# Refining a minibinder against a DUF4019 protein

The target is a DUF4019 domain-containing protein from a Flavobacteriales bacterium.

Target sequence: MKKTFVTFIISIFFVNSSFSQINTDSQLQESSKSAIIWLNNINSENYPQAYTGLSAQITTRFDSLDWISGVDQMMVSFGEFGGRREVSREFKISMEGLPDGYYAVFQYESNYKNTLQHSEQLILHQDDKRNWRILDYSYEFKDGEGNIEE

Starting binder: MRLEASDGDFPLALKAAIAAYLRRKRRRRRRRRRGGDDVYRMRLADFLELARENPDFAELFEYLRRRHRRRRRRR

Modelled complex:
């Protein structure tokens, strides 16, 4: 009889731990969906739709026409998109100096025709309606040999 | 007459824009000129501000944009 009570307490403790882990994984899964939709819109040149996924922190700095023009210039410079894989993801309950709410950070290795060792980073912020918005996009690449065309 | 401007010109224009931005932000004593250590890193928001401040870059990228669009239309 006493062993049954101890087993029940242990089960309650494990369930609480599982709920915490599931909540974090669910947040990353939801934010990853938003990240991929946004990146697909970028790589298919659907920039008006990509603009709708941005955080207000970005849309207050750049109207849609300026943002679309600049993104197009950047993407043309990278050249034809050849694929992407996620390298890491991180959930954060806050980021210093930024508004309250959840954050998700994704890192990718990506292939573009005109660059070498290209990587991309997204930072998403969950807004007050619980929609995952793109807060920051950054990239890095090395001086390339170009795509070998010979 | 055939122009030999190829896809390689895209990386040069982009590298020039990023290098100009990084010179504005870097300390002078840490200058690197060797190709093996050249890493081009930028946030989209900073690139948009750079393009807004430099109309010549926007003109160059618009030329490249037209060339890219024509190649896609042939597919």
């Amino acid at each position: 009889m006493k062993k049954t009570f101890v087993t029940f307490i242990i089960s309650i403790f494990f369930v609480n731990s599982s709920f915490s882990q599931i909540n974090t994984d669910s947040q990353l899964q939801e934010s990853s969906k938003s990240a991929i939709i946004w990146l697909n819109n970028i790589n298919s040149e659907n920039y008006p739709q990509a603009y709708t996924g941005l955080s207000a922190q970005i849309t207050t700095r750049f109207d849609s026409l300026d943002w679309i023009s600049g993104v197009d210039q950047m993407m043309v410079s990278f050249g034809e998109f050849g694929g992407r894989r996620e390298v890491s993801r991180e959930f954060k309950i806050s980021m210093e100096g930024l508004p309250d709410g959840y954050y998700a950070v994704f890192q990718y290795e990506s292939n573009y025709k005109n660059t070498l060792q290209h990587s991309e980073q997204l930072i998403l912020h969950q807004d007050d309606k619980r929609n995952w918005r793109i807060l920051d996009y950054s990239y890095e690449f090395k001086d390339g040999e170009g795509n070998i065309e010979e | 007459m055939r122009l030999e401007a190829s896809d390689g010109d895209f990386p040069l224009a982009l590298k020039a824009a990023i290098a100009a931005y990084l010179r504005r932000k870097r300390r002078r004593r840490r200058r690197r000129r060797r190709g093996g250590d050249d890493v081009y890193r930028m946030r989209l928001a900073d690139f948009l501000e750079l393009a807004r401040e430099n109309p010549d870059f926007a003109e160059l990228f618009e030329y490249l944009r037209r060339r890219h669009r024509r190649r896609r239309r042939r597919r």

All structures and binding outcomes here are computer predictions, not measurements.

## G35N + E49L

What happens when the binder takes G35N in a loop and E49L in helix 2?

Result: The design ties with the incumbent, the starting binder, in silico. Position 35 has no steady contact either way. L49 still touches target F62 but cannot keep the salt bridge to target R61, which suggests that bridge is dispensable.

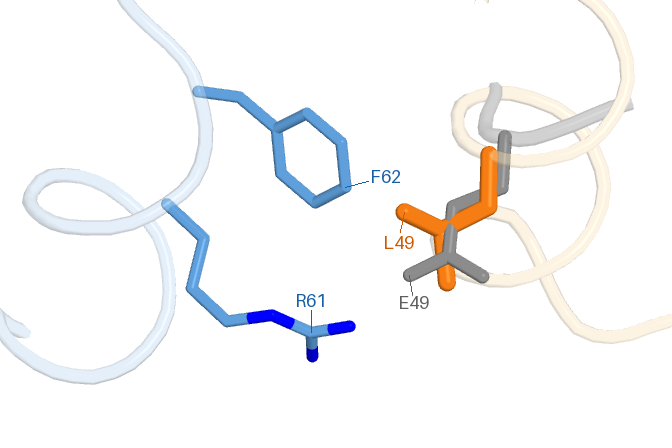
E49L beside target R61 and F62, with the old side chain gray, the new one orange and target residues blue. The close-ups each come from a single predicted structure, whose polar contacts are dashed; the text follows the consensus of the predictions, so the two can differ.

## F10Y + E49D

How does adding a hydroxyl in helix 1 with F10Y combine with the shorter acid of E49D?

Result: Predicted performance holds level. Position 10 trades target S77 for N114, while D49 keeps the bridge to target R61 but no longer reaches F62.

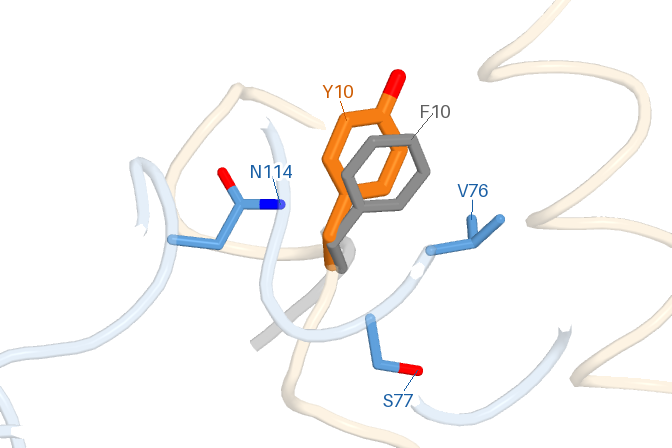
F10Y with target V76, S77 and N114.

## D7S + G35L

Do D7S in helix 1 and G35L in the loop make a difference?

Result: The design matches the incumbent in silico. Serine gives up the salt bridge to target K113 and only grazes target N114, E149 and E150. L35 finds no steady partner.

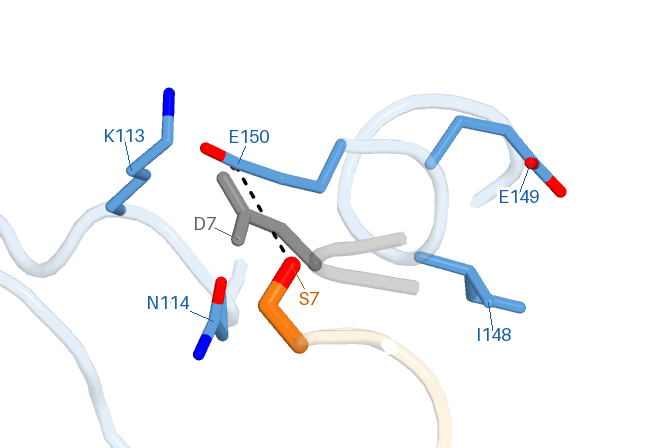
D7S with target K113, N114, E149 and E150.

## R41Y + R43Y

What if both arginines of the binder's strand become tyrosine?

Result: This design underperforms in silico. The tyrosines still lie against target E140, D136 and S138, but the salt bridges to both acids disappear. Lost charge pairing is a plausible cause, though neither substitution is tested alone.

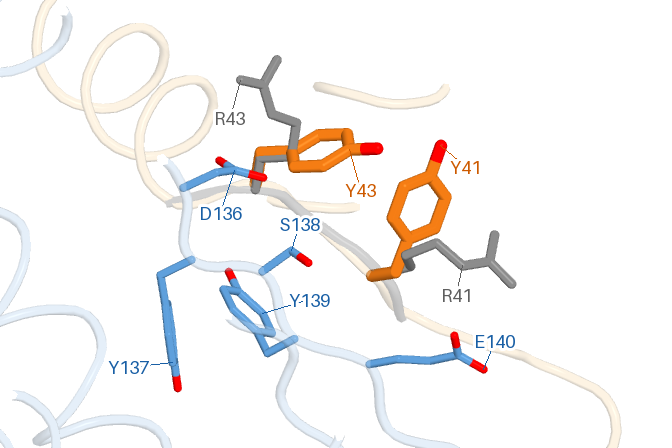
R41Y + R43Y with target D136, S138 and E140.

## D38G

What does removing a loop side chain through D38G do?

Result: Little changes in the prediction. Glycine keeps the backbone hydrogen bond to target D143 and removes a like charge beside it. Elsewhere, binder D7 loses its bridge to target K113.

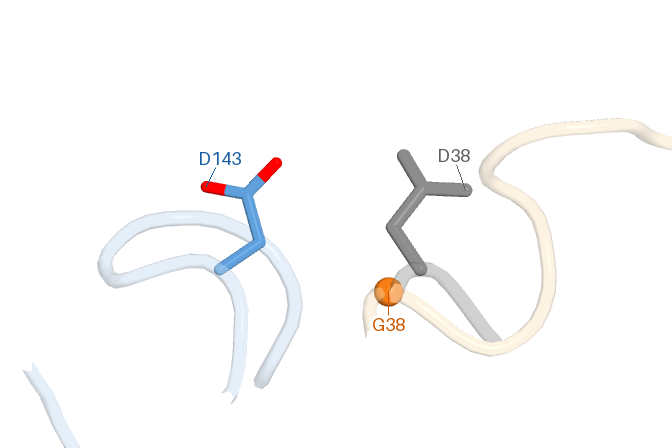
D38G with target D143.

## R41A + R71S

How does the binder fare with R41A in its strand and R71S in its tail?

Result: It keeps pace with the incumbent in silico. A41 touches target E140 without a salt bridge, and S71 removes a positive charge near target K113.

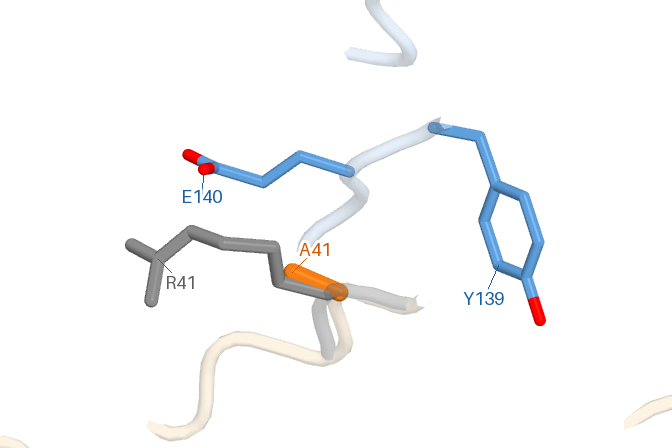
R41A with target Y139 and E140.

## R41S

What about a small polar residue in the strand, R41S, on its own?

Result: The computed outcome is a tie. Serine loses the bridge to target E140 but hydrogen-bonds to the backbone of target Y139. R41 thus looks replaceable, so the tyrosine pair may have suffered from losing R43 or from the rings themselves.

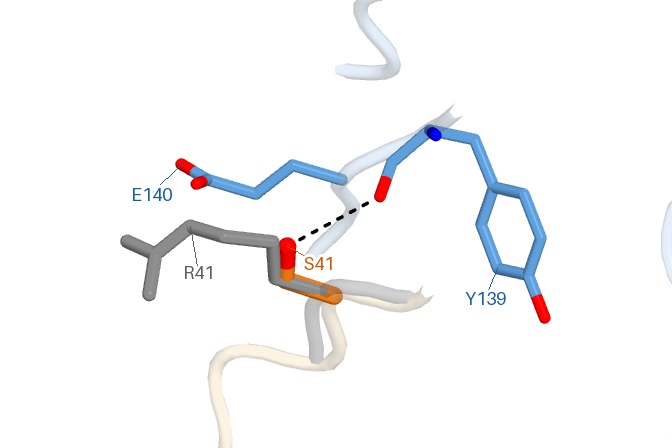
R41S with target Y139 and E140.

## R75S

Does R75S, at the binder's last residue, matter?

Result: The design runs even with the incumbent in silico. Neither side chain makes lasting contact with the target.

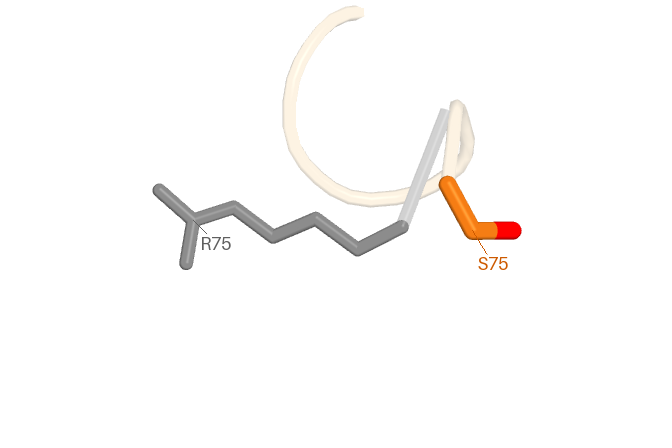
R75S, with the old binder overlaid on the new pose and no target residue close enough to draw.

## D7E

What comes of lengthening an acid in helix 1 with D7E?

Result: The prediction scarcely moves. Glutamate preserves the charge and the bridge to target K113, although binder contacts with target M74, D72 and V76 loosen.

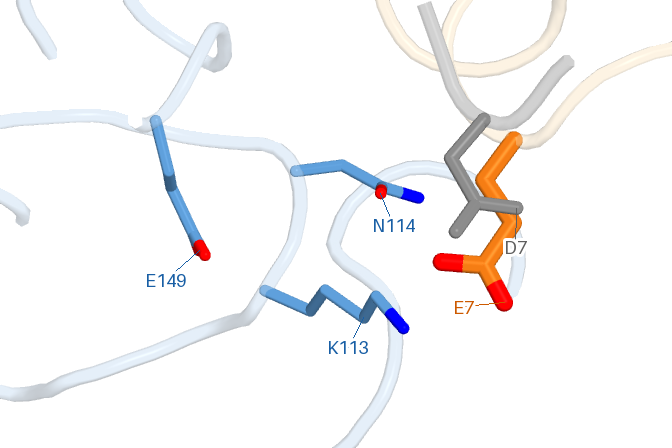
D7E with target K113, N114 and E149.

## L14E

How does helix 1 respond when L14E swaps a hydrocarbon for an acid?

Result: The design underperforms the incumbent in silico. Leucine nestles against target S77, F78 and F141, whereas glutamate holds none of them, probably because a charge is poorly suited to this aromatic patch. The pose shifts, and binder F10 and P11 lose their contacts too.

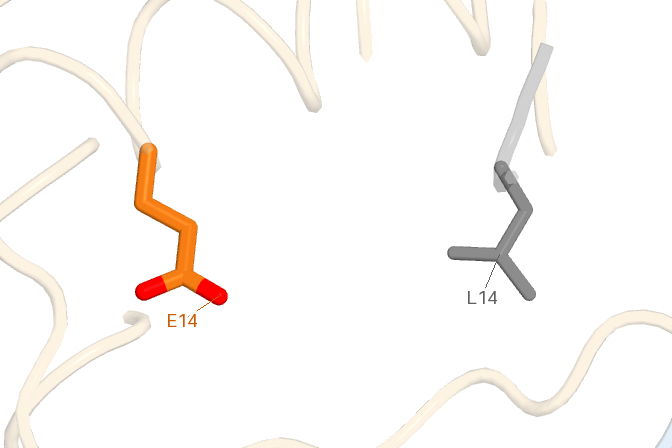
L14E, with the old binder overlaid on the new pose and no target residue near enough to show.

## P11Y

What follows when P11Y puts an aromatic ring into helix 1?

Result: The design outperforms in silico and becomes the incumbent. Proline touches only target N114. Tyrosine also reaches target S77, T115 and F141 and hydrogen-bonds to the N114 backbone. This broader fit likely explains the gain, and removing proline may also steady the helix.

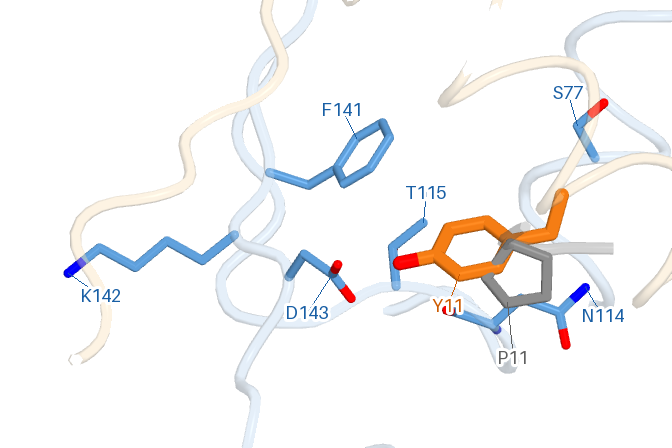
P11Y with target S77, N114, T115 and F141.

## F10Y + R65F

With Y11 carried forward, what do F10Y in helix 1 and R65F in helix 3 bring?

Result: The pair underperforms by a wide margin in silico. Position 10 lets go of target Q73, V76 and S77, while position 65 exchanges its bridge to target D72 for contact with S77 and F141. The binder shifts, pulling Y11 off target N114 and T115. F10Y is tolerated earlier, so R65F or the new context may be responsible.

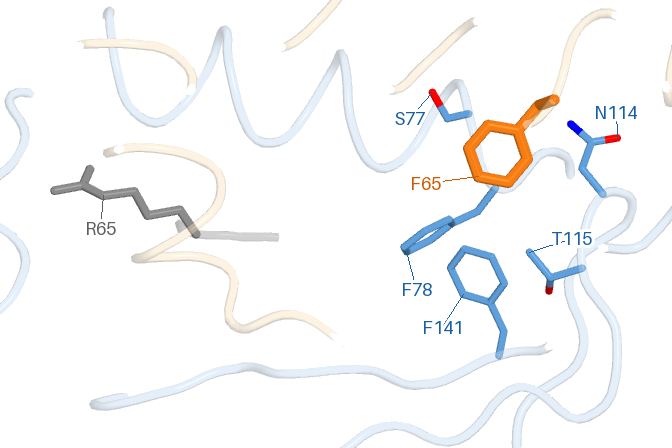
R65F with target S77, F78 and F141, the old binder overlaid on the new pose.

## F10K + E49A

What if F10K adds a charge to helix 1 while E49A removes one from helix 2?

Result: In silico, the design underperforms heavily. K10 leaves target Q73, V76 and S77, and A49 loses the bridge to target R61 and merely brushes F62. Because E49L is tolerated without that bridge, lysine is the likelier cause, though it is not isolated.

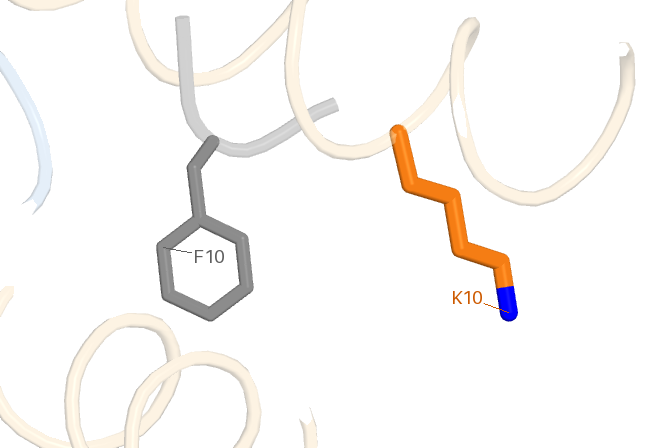
F10K, with the old binder overlaid on the new pose and no target residue within drawing range.

## D7S + F10L

How do two smaller side chains, D7S and F10L, suit helix 1?

Result: Together they outperform the incumbent in silico, and both are carried forward. S7 stays against target V76 and adds a hydrogen bond to target N114. L10 releases target Q73 but retains V76 and S77. Binder Y11 also gains a hydrogen bond to the backbone of target G144. The helix may settle more snugly, but the credit belongs to the pair.

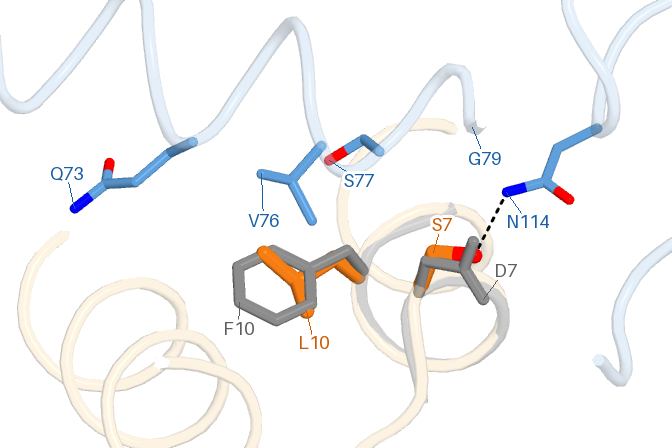
D7S + F10L with target Q73, V76, S77 and N114.

## A51K

Does a long, charged side chain in helix 2, A51K, change anything?

Result: The design performs much like the incumbent in silico. Alanine has no steady contact, while lysine hydrogen-bonds to target Q73, and binder E62 and R69 gain polar links to target S69 and D72. Such bonds may only repay the cost of displacing water.

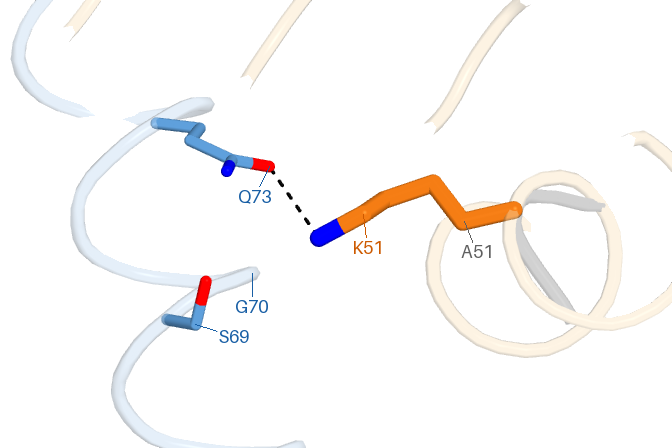
A51K with target S69, G70 and Q73.

## D37N

What is the effect of neutralizing a loop acid with D37N?

Result: Predicted binding stays about the same. Neither residue engages the target steadily.

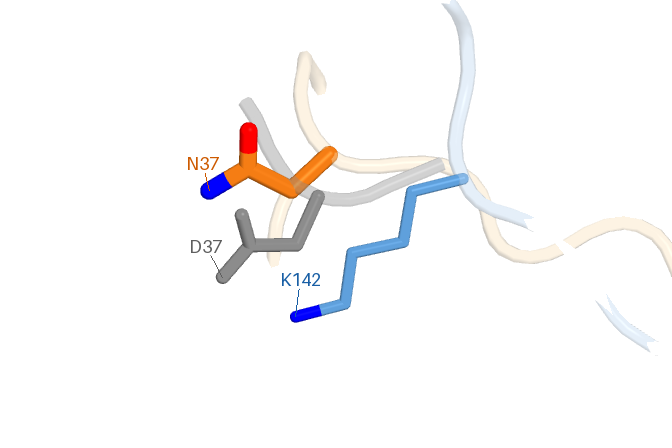
D37N with target K142.

## M42V

How does the strand take the shorter, branched side chain of M42V?

Result: The design underperforms sharply in silico. Both residues touch target Y139 and share backbone hydrogen bonding with it, so the contacts do not explain the drop. Methionine's reach and flexibility may allow a fit that valine cannot copy.

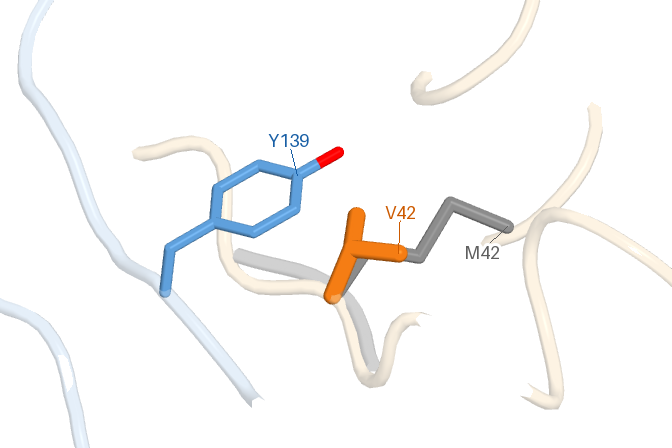
M42V with target Y139.

## D38G + A51K

What happens when the loop substitution D38G joins A51K in helix 2?

Result: The combination draws level in silico. Position 38 only skims target F141, K142 and D143 either way, and K51 again bonds to target Q73 without evident benefit.

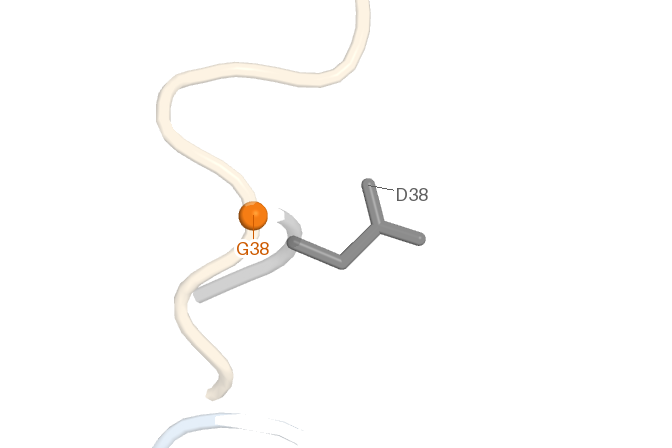
D38G, with no target residue close enough to draw.

## S7L + Y40L

How does leucine serve in both helix 1 and the strand, as S7L + Y40L?

Result: This design greatly underperforms the incumbent in silico. L7 keeps target V76 but loses the hydrogen bond to target N114. L40 retains the backbone pairing with target F141 and contact with F141 and D143. The missing hydrogen bond, the missing ring or both could be responsible.

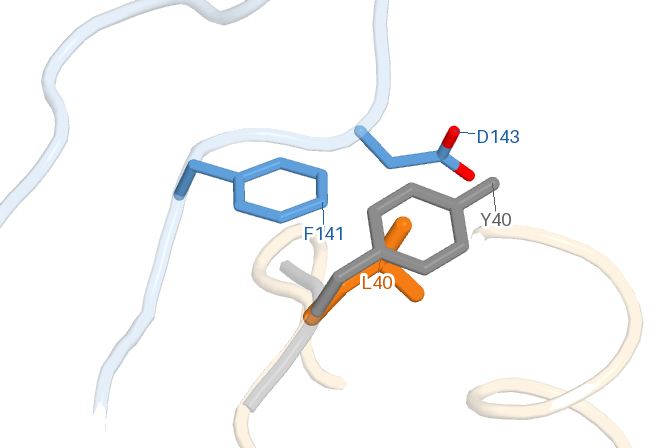
Y40L with target F141 and D143.

## What the target favors

The best design carries D7S + F10L + P11Y. It far outperforms the starting binder in silico, and its interface is predicted with confidence.

Final binder: MRLEASSGDLYLALKAAIAAYLRRKRRRRRRRRRGGDDVYRMRLADFLELARENPDFAELFEYLRRRHRRRRRRR

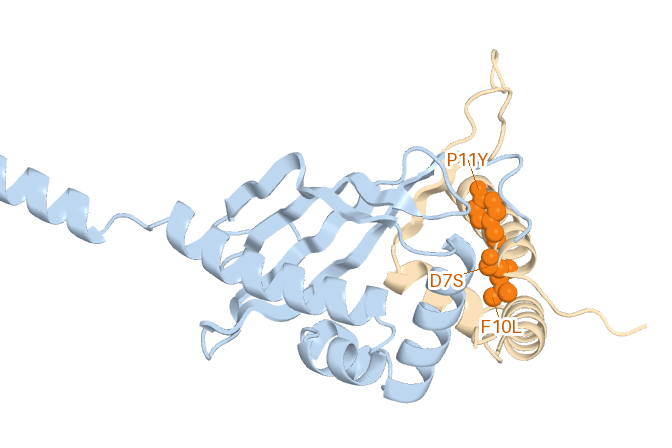
The final complex, with the target pale blue, the binder pale orange and the side chains of D7S + F10L + P11Y as orange spheres.

In binder helix 1, the predictions favor tyrosine at 11, bringing both a ring and hydrogen bonding to the area around target N114 and F141. They also favor leucine at 14 against target F78, and a small polar serine at 7 paired with a hydrophobic leucine at 10 along target V76 and S77.

In the binder's strand, they favor keeping aromatic Y40 and flexible M42, whose backbones pair with target F141 and Y139, and positive R43 opposite target D136. Binder R65 similarly complements target D72. Of these, only M42 is tested alone. Binder L44, F47 and L48 cover the target helix around W67, G70 and M74 in the model, but are never varied.

The predictions disfavor an acid at 14 and valine at 42. On the less certain evidence of paired substitutions, they also disfavor lysine at 10, phenylalanine at 65, tyrosines at 41 and 43, and leucines at 7 and 40. Loop and tail substitutions make little predicted difference, and the salt bridges from binder positions 7, 41 and 49 each appear optional.